Substitutions in an antibody Fv directed at a Microbacteriaceae endonuclease domain-containing protein

The target is an endonuclease domain-containing protein from Microbacteriaceae, possibly a single domain of it.

Target sequence: MVRFRLRRLGIGVRCQVTIGGVGRVDFVIGDCLILEADGGTHDGDGRHRDRVRDATAMALGFVTLRFDTAQILHDWPLVEAAVLAALDRGLHLSV

Starting Fv: VH: EVKLEESGGGLVQPGGSMKLSCVASGFSFRYRNFNWVRQSPEKGLEWVAEILGNIGEVGTHYAESVKGRFTISRDDSKSSVYLQMNNLRPEDTGIYYCTRRDYDNLAYWGQGTLVTVSA VL: DIVLTQSPASLAVSLGQRATISCRASESVSYEGESFMNWFQQKPGQPPKLLIYSASKLQSGVPARFSGSGSGTDFSLNIHPMEEDDIAMYFCQQSADYPYTFGGGTKLEIK

A model of the two together, with the target as the first chain:
């Protein structure tokens, strides 16, 4: 669903990308913009692991946009606006 | 306020050429998708071409009736979309609109520029 | 190409009553519960104005008396109550697949 919606906007995306030091992420836009779609309920350990992964990715030059499934399914305008704002700022481009 | 302003229309003979321009303002231009749509009494509303703001996707698409004759292009530094029209025919006559397409709508239209192809 | 057939071609409705315009697509314009069907109003000398997108979503600034419904191949635009300002041409349009296509239009008048 996310890939279909982004492609319709003209935004190519790589899926299930393994990034050294971070692990597998759901989507990468451009060089370094990570988009994560969180499914289900996170416990305290899961939230901590996500924060550690996002911080690690940032240290490696990536930026993470993280949305839950409800936002993707029922509030796509918010997701679209956030992705476009990140692109407008060049957050998908390596320096 | 989102604004699209078309220009470059006029009278041209069959076989001639013309270049339309669309200047956009009131939004960030670079990663947005634009279309040309034309309207005539005979054919109604007819989609002509789309150019994507694209990252990694094929950037241009054309109606079959204009392939090989028309070229859609953009200049992000000028926030502008263009339509180069070559080998024009009388059936290309109409009002040409510039539109912006978001994910699921075409909410933003210019006022149009008239193209008349007649001997 | 996805052909859009609008009906009726012309419609006269009394003030305060309901106007219903139909659009049938030759192929489905819906994917996984999303419909890429839009409705436009056009008055003389003006560009088309978006009323409804995604089959049923009301565009910002459009009065709530406009509504849309349908999925797959069959779609409707409803106007209730009919007002004098609603005298115009109405078009359906699909963006599910290239080439994007428009219906032939419906002329709406006051009876």
């Amino acid at each position: 669903m996310v890939r279909f919606r982004l492609r319709r906007l003209g935004i190519g995306v790589r899926c299930q990308v393994t990034i050294g030091g971070v692990g597998r992420v759901d989507f990468v836009i451009g060089d370094c913009l990570i988009l994560e779609a969180d499914g289900g309920t996170h416990d305290g350990d899961g939230r901590h692991r996500d924060r550690v992964r996002d911080a690690t990715a940032m240290a490696l030059g990536f930026v993470t946009l993280r949305f839950d499934t409800a936002q993707i399914l029922h509030d796509w305008p918010l997701v679209e606006a956030a992705v476009l704002a990140a692109l407008d700022r060049g957050l998908h481009l390596s320096v | 306020e989102v604004k699209l302003e078309e220009s470059g229309g006029g009278l041209v003979q069959p076989g001639g050429s013309m270049k339309l321009s669309c200047v956009a303002s009131g939004f960030s231009f670079r990663y947005r998708n634009f279309n040309w749509v034309r309207q005539s009494p005979e054919k109604g509303l007819e989609w002509v071409a789309e150019i994507l703001g694209n990252i990694g996707e094929v950037g241009t698409h054309y109606a079959e009736s204009v392939k090989g004759r028309f070229t859609i292009s953009r200049d992000d530094s000028k926030s502008s979309v263009y339509l180069q029209m070559n080998n024009l025919r009388p059936e290309d006559t109409g009002i040409y609109y510039c539109t912006r397409r978001d994910y699921d709508n075409l909410a933003y239209w210019g006022q149009g520029t008239l193209v008349t192809v007649s001997a | 190409d996805i052909v859009l057939t609008q009906s009726p071609a012309s419609l006269a409705v009394s003030l305060g009553q309901r106007a219903t315009i139909s659009c049938r697509a030759s192929e489905s314009v819906s994917y996984e519960g999303e419909s890429f069907m839009n409705w436009f109003q056009q008055k003389p000398g003006q560009p088309p104005k978006l009323l409804i997108y995604s089959a049923s979503k009301l565009q910002s600034g459009v009065p709530a008396r406009f509504s849309g419904s349908g999925s797959g191949t069959d779609f409707s635009l409803n106007i209730h109550p009919m007002e004098e300002d609603d005298i115009a041409m109405y078009f359906c349009q699909q963006s599910a697949d290239y080439p994007y296509t428009f219906g032939g239009g419906t002329k709406l008048e006051i009876k």

The site comprises an arginine-rich N-terminal helix, the following Gly10–Gly12 loop, and a largely helical stretch from Leu73 to His92. Binder residues are marked VH or VL and numbered sequentially along each chain; unmarked residues are the target's. All structures and binding changes are computational predictions rather than experimental observations.

Mutant 1. After VH p.Ser28Asn, p.Glu57Trp and p.Tyr103Val, the binder shows a large predicted loss in affinity relative to the starting design. Originally, VH Ser28 grazes Asp88, VH Glu57 pairs with Arg7, and VH Tyr103 in CDR-H3 lies against Arg5, Arg8, Leu9 and Trp76. The mutant has no reliable pose, so the cause is unresolved.

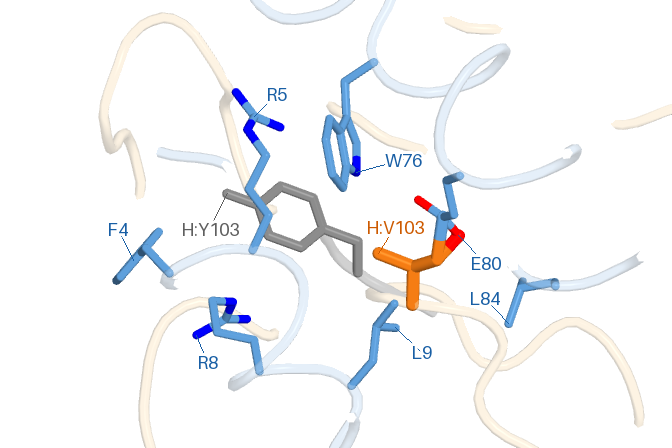
VH p.Tyr103Val near Arg5, Arg8, Leu9 and Trp76, with the old side chain gray, the new one orange and target residues blue. Each close-up shows one of several predicted models, with close polar atoms joined by dashes; the description keeps to bonds found in a majority of the models.

Mutant 2. The interaction made by the VH p.Tyr31Val, p.Ile55Val and p.Arg101Lys variant is predicted to lose much strength against the running best. No dependable pose emerges. VH Tyr31 in CDR-H1 ordinarily rests on Leu87 and His92 and hydrogen-bonds to the latter; valine lacks both its reach and its hydroxyl, a possible explanation.

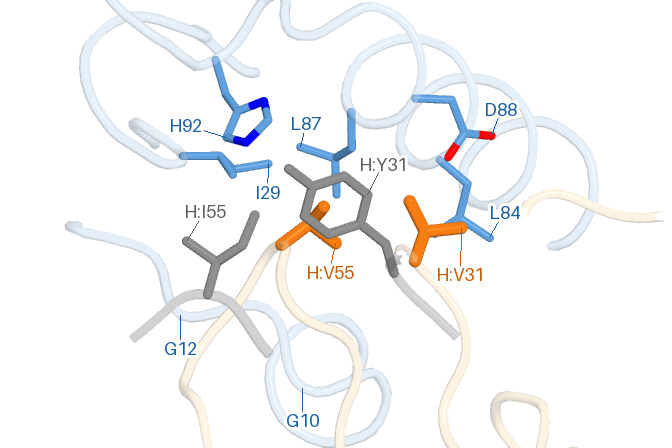
VH p.Ile55Val and p.Tyr31Val, overlaid on the earlier pose, near Gly10, Leu87 and His92.

Mutant 3. Binding under VH p.Ile55Val and p.Arg101Lys with VL p.Glu34Leu and p.Ser95Ala is predicted to be preserved. VH Val55 adds contact with Ile11, and VH Lys101 keeps the bond to the Arg8 backbone. The VL changes give up an Arg5 salt bridge and a side-chain bond to Arg8. Both VH substitutions are tolerated here, casting suspicion on VH p.Tyr31Val in mutant 2. The starting design remains the running best.

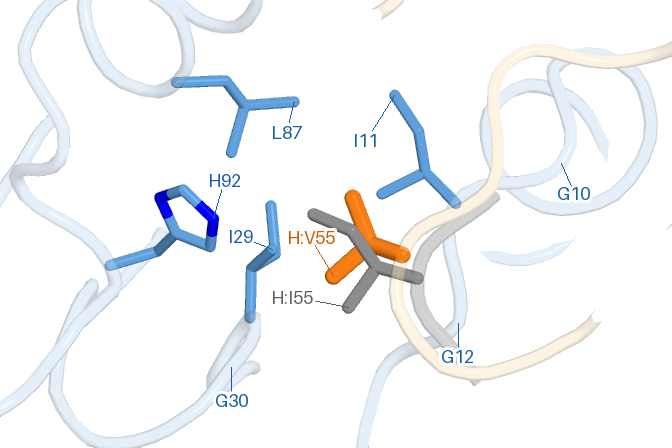
VH p.Ile55Val near Gly10, Ile11, Gly12 and Leu87.

Mutant 4. With VH p.Asn33Trp, p.Glu57Lys and p.Tyr103Arg, the binder is expected to grip the target far worse. It cannot be placed with confidence. Tryptophan may be too bulky where VH Asn33 bonds to the Leu9 backbone, and the new positive charges may be repelled by Arg5, Arg7 and Arg8.

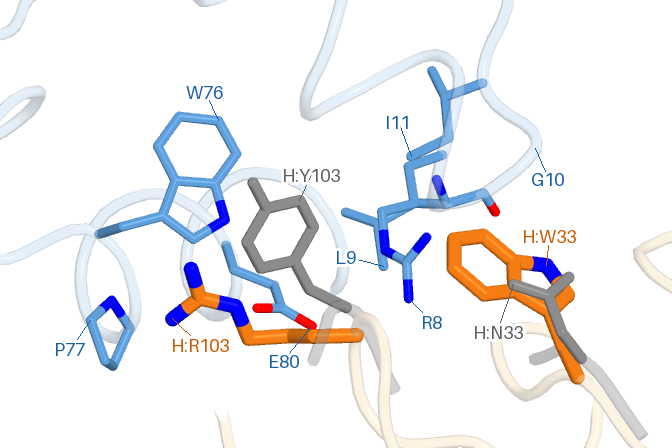
VH p.Tyr103Arg and p.Asn33Trp, overlaid on the earlier pose, near Arg8, Leu9 and Trp76.

Mutant 5. Predicted binding after VH p.Ser28Asn, p.Tyr31Leu and p.Glu57His: greatly reduced. The pose is again uncertain. The mutant gives up both the aromatic ring beside His92 and the acid facing Arg7, and their effects cannot be separated.

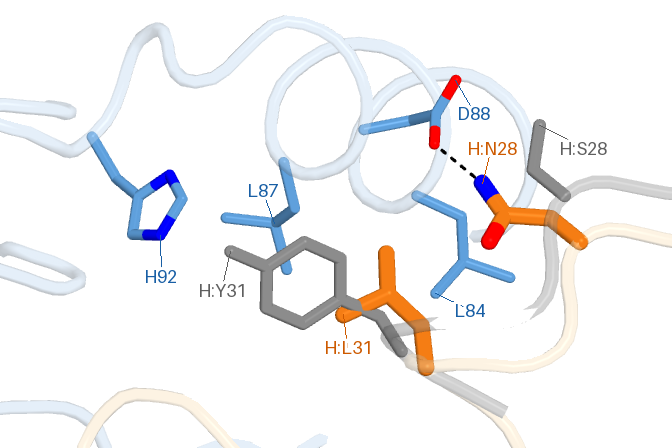
VH p.Tyr31Leu and p.Ser28Asn near Leu87, Asp88 and His92.

Mutant 6. The binder is modified through VH p.Phe34Tyr, p.Ile55Val, p.Asp102Gln and p.Tyr103Ser, and its predicted affinity rises. VH Gln102 removes a negative charge near Glu80, while VH Ser103 trades the tyrosine's packing for backbone and side-chain hydrogen bonds to that glutamate. The unchanged VH Asp104 now forms salt bridges with Arg5 and Arg8, suggesting a better charge match across CDR-H3. VH Val55 gains Ile11 but loses a backbone bond to Gly12; VH Tyr34 makes no steady contact. All four are carried forward.

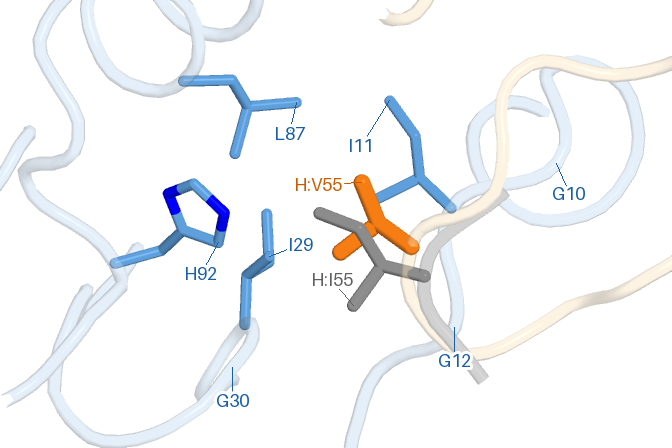
VH p.Ile55Val near Gly10, Ile11, Gly12 and Leu87.

Mutant 7. After VH p.Asn33Val with VL p.Glu34Asn and p.Ala96Leu, the binder shows a predicted gain in affinity over the running best. VH Val33 gives up a hydrogen bond but stays against Leu9, which gains packing from VH Leu52 and a backbone bond from VH Gly53. A nonpolar neighbour plausibly suits this leucine. VL Asn34 replaces the Arg5 salt bridge with a hydrogen bond, and VL Leu96 retains a backbone bond to Arg8. All three are kept.

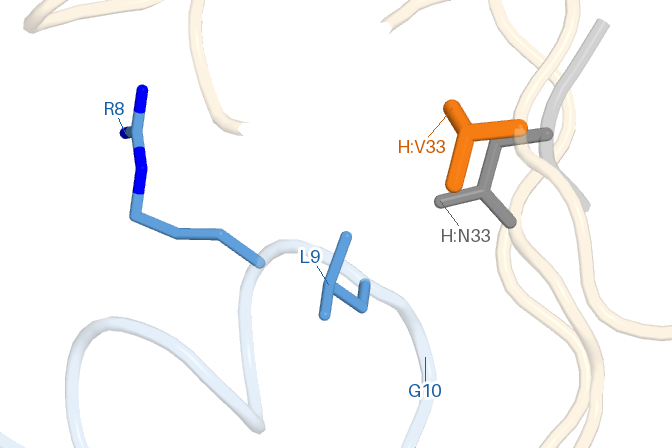
VH p.Asn33Val near Arg8, Leu9 and Gly10.

Mutant 8. The interaction made by the VH p.Glu57Leu, VH p.Val58Pro and VL p.Ser30Asp variant gains predicted strength over the running best. VH Glu57 by now only brushes Gly10, whereas leucine covers Arg7, Gly10, Ile11 and Gly12 and adds a backbone bond to Gly10. Glycines leave the main chain exposed, which probably favors this close CDR-H2 fit. VH Pro58 scarcely touches the target, VL Asp30 has no steady contact, and VL Asn34 loses its Arg5 bond. This mutant becomes the running best.

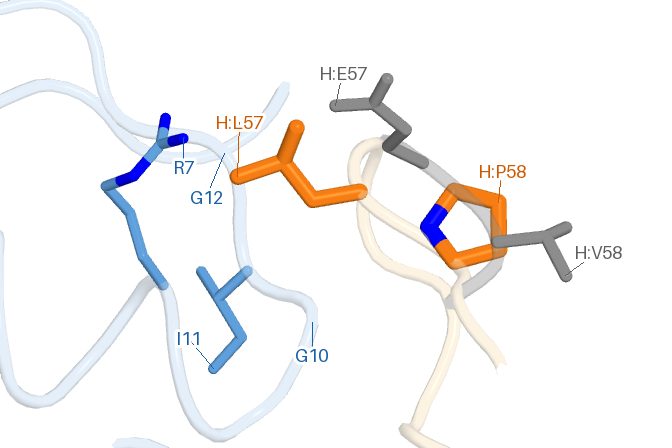
VH p.Glu57Leu and p.Val58Pro near Arg7, Gly10, Ile11 and Gly12.

Mutant 9. Binding under VH p.Val55Leu with VL p.Asn34Asp and p.Leu96Asp is predicted to be severely impaired. VH Leu55 keeps the valine's contacts and reaches His92, and VL Asp34 pairs with Arg5, but VL Asp96 loses the backbone bond to Arg8. The contacts do not readily explain so large a drop.

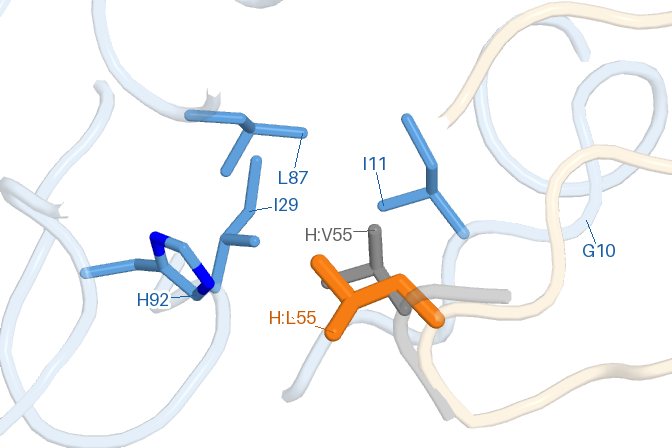
VH p.Val55Leu near Gly10, Ile11, Leu87 and His92.

Mutant 10. With VH p.Asn54Leu, VH p.Asp104Trp and VL p.Asn34Leu, the binder is expected to grip the target much worse. VH Trp104 lies against Arg5 and Arg8 but cannot balance their charge, making the lost salt bridges a likely cause. Both new leucines make only glancing contact, and VH Leu57 loses its bond to Gly10.

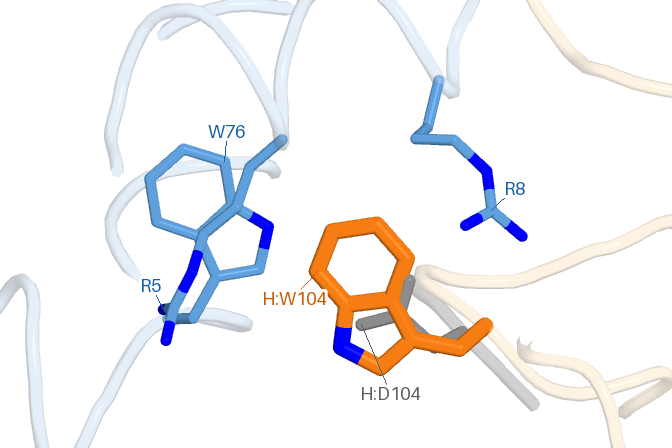
VH p.Asp104Trp near Arg5, Arg8 and Trp76.

Mutant 11. Predicted binding after VH p.Tyr31Leu, p.Val33Gln and p.Ser103Thr with VL p.Phe36Leu: sharply reduced. No trustworthy pose is obtained. The replaced residues serve Leu87 and His92, Leu9, Glu80, and Phe4 and Arg5, respectively. Every replacement of VH Tyr31 has coincided with an uncertain pose, although none is tested alone.

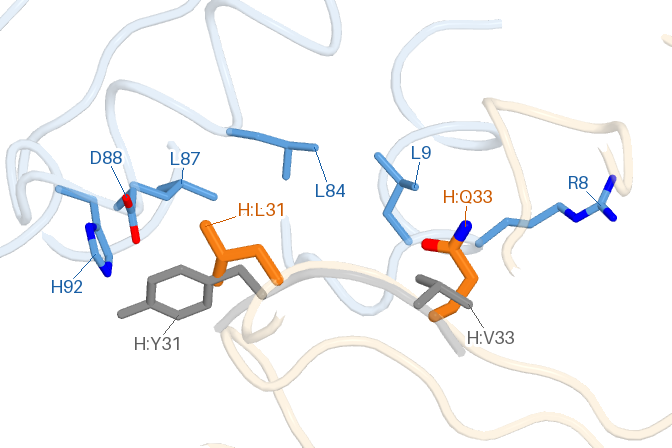
VH p.Tyr31Leu and p.Val33Gln near Leu9, Leu87 and His92.

Mutant 12. The binder is modified through VH p.Arg32Ala, p.Asn54Thr and p.Leu57Val with VL p.Tyr31Ile, and its predicted affinity falls steeply. VH Ala32 forfeits the Asp88 salt bridge and packing on Leu84, while the shorter VH Val57 reaches only Gly10. Either loss could matter. VH Thr54 remains peripheral, and VL Ile31 still meets Phe4.

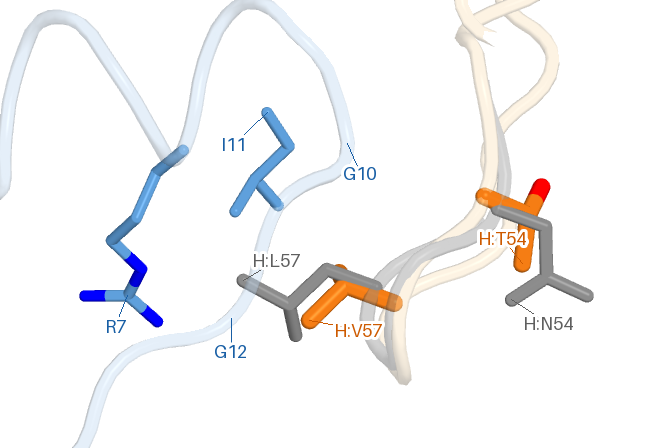
VH p.Leu57Val and p.Asn54Thr near Arg7, Gly10, Ile11 and Gly12.

Mutant 13. After VH p.Arg101Trp with VL p.Tyr31Trp, p.Glu32Phe and p.Asn34Trp, the binder shows a large predicted loss in affinity. The VL tryptophans add contacts with Met1 and Leu73. However, VH Trp101 and VL Phe32 lose hydrogen bonds to the Arg8 and Met1 backbones, respectively, and VL Leu96 also loses its Arg8 bond. Aromatic bulk appears a poor substitute for these bonds.

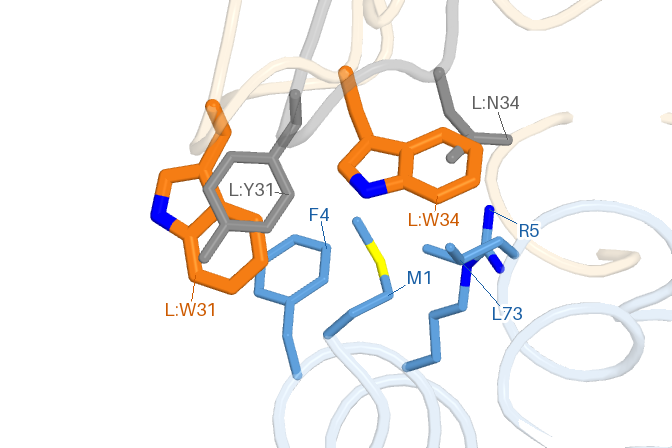
VL p.Asn34Trp and p.Tyr31Trp near Met1, Phe4, Arg5 and Leu73.

Mutant 14. The interaction made by the VH p.Arg32Asp, VH p.Leu52Phe and VL p.Tyr31Arg variant is predicted to be far weaker than that of the running best. VH Asp32 loses hold of Leu84 and Asp88, although VH Arg30 takes over the salt bridge. VH Phe52 adds contact with Arg8 but may crowd CDR-H2, which loses backbone bonds to Leu9 and Gly10. VL Arg31 stays against Phe4.

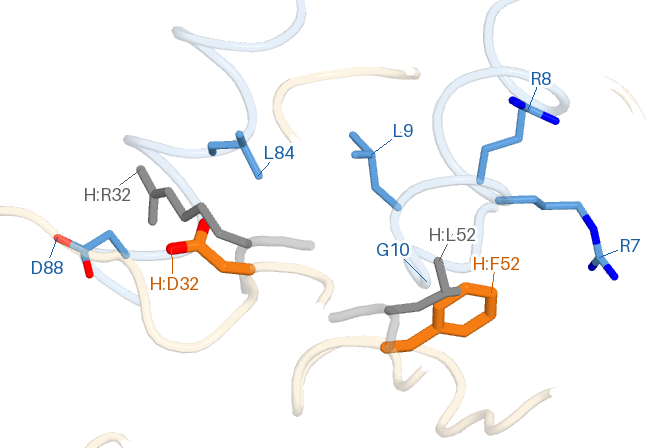
VH p.Leu52Phe and p.Arg32Asp near Arg8, Leu9, Gly10, Leu84 and Asp88.

Mutant 15. Binding under VH p.Val55Ile, p.Leu57Glu and p.Ser103Tyr with VL p.Asn34Glu is predicted to be impaired. These reversions restore salt bridges to Arg7 and Arg5, but VH Ile55 and VH Glu57 both lose Ile11, and VH Tyr103 lacks the serine's side-chain bond to Glu80. The recovered ion pairs apparently do not compensate.

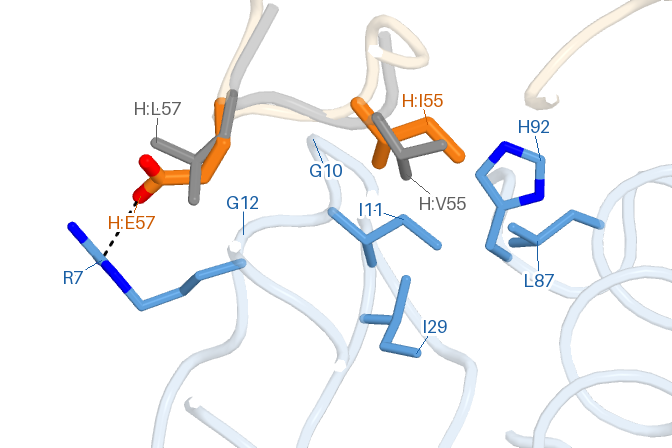
VH p.Val55Ile and p.Leu57Glu near Arg7, Ile11 and Leu87.

Mutant 16. With VH p.Arg32Gly, p.Arg101Tyr and p.Ser103Gln, the binder is expected to grip the target far worse. VH Gly32 abandons Leu84 and Asp88. VH Tyr101 touches Arg8 and Leu9 without the arginine's hydrogen bond, and VH Gln103 meets Pro77 but keeps only its backbone bond to Glu80. VH Asp104 also loses its Arg8 salt bridge, so several polar losses may contribute.

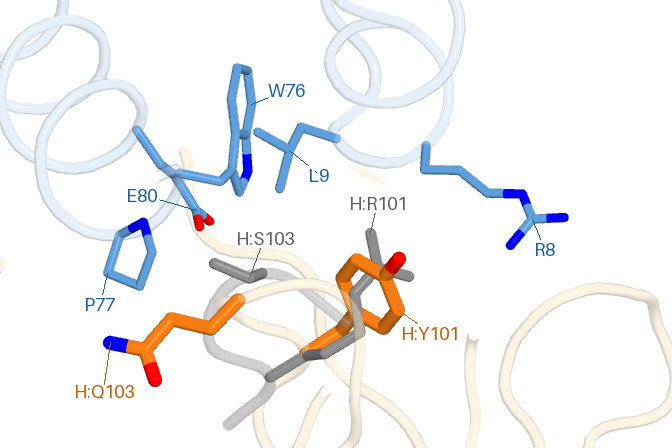
VH p.Ser103Gln and p.Arg101Tyr near Arg8, Leu9, Pro77 and Glu80.

The best design is mutant 8, which includes the substitutions of mutants 6 and 7. It has a confidently modelled interface and is predicted to bind far better than the starting Fv.

Final Fv: VH: EVKLEESGGGLVQPGGSMKLSCVASGFSFRYRVYNWVRQSPEKGLEWVAEILGNVGLPGTHYAESVKGRFTISRDDSKSSVYLQMNNLRPEDTGIYYCTRRQSDNLAYWGQGTLVTVSA VL: DIVLTQSPASLAVSLGQRATISCRASESVDYEGNSFMNWFQQKPGQPPKLLIYSASKLQSGVPARFSGSGSGTDFSLNIHPMEEDDIAMYFCQQSLDYPYTFGGGTKLEIK

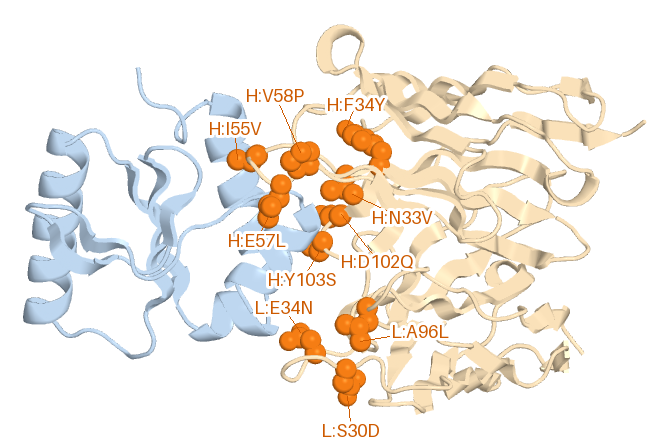
The final complex, with the target pale blue, the binder pale orange and side chains differing from the start as orange spheres.

Although no substitution is tested alone, the predictions favor modest aliphatic side chains along Leu9–Gly12: VH Val33, Leu52, Val55 and Leu57, with CDR-H2 bonded to the target backbone. Arg5 and Arg8 appear to want an acid at VH 104, with Arg8 also held by hydrogen bonds from VH Arg101 and the backbones of VL Ser95 and Leu96. Facing Glu80, a neutral VH 102 and a serine at VH 103 are favored. VH Tyr31 covers Leu87 and His92, VH Arg32 serves Leu84 and Asp88, and VL Tyr31 and Phe36 rest on Phe4.

The predictions disfavor replacing VH Tyr31 or VH Arg32, trading salt bridges or hydrogen bonds around Arg8 for aromatic bulk, and crowding CDR-H2. Acids are not useful everywhere on this basic patch: salt bridges from VH 57 and VL 34 appear dispensable.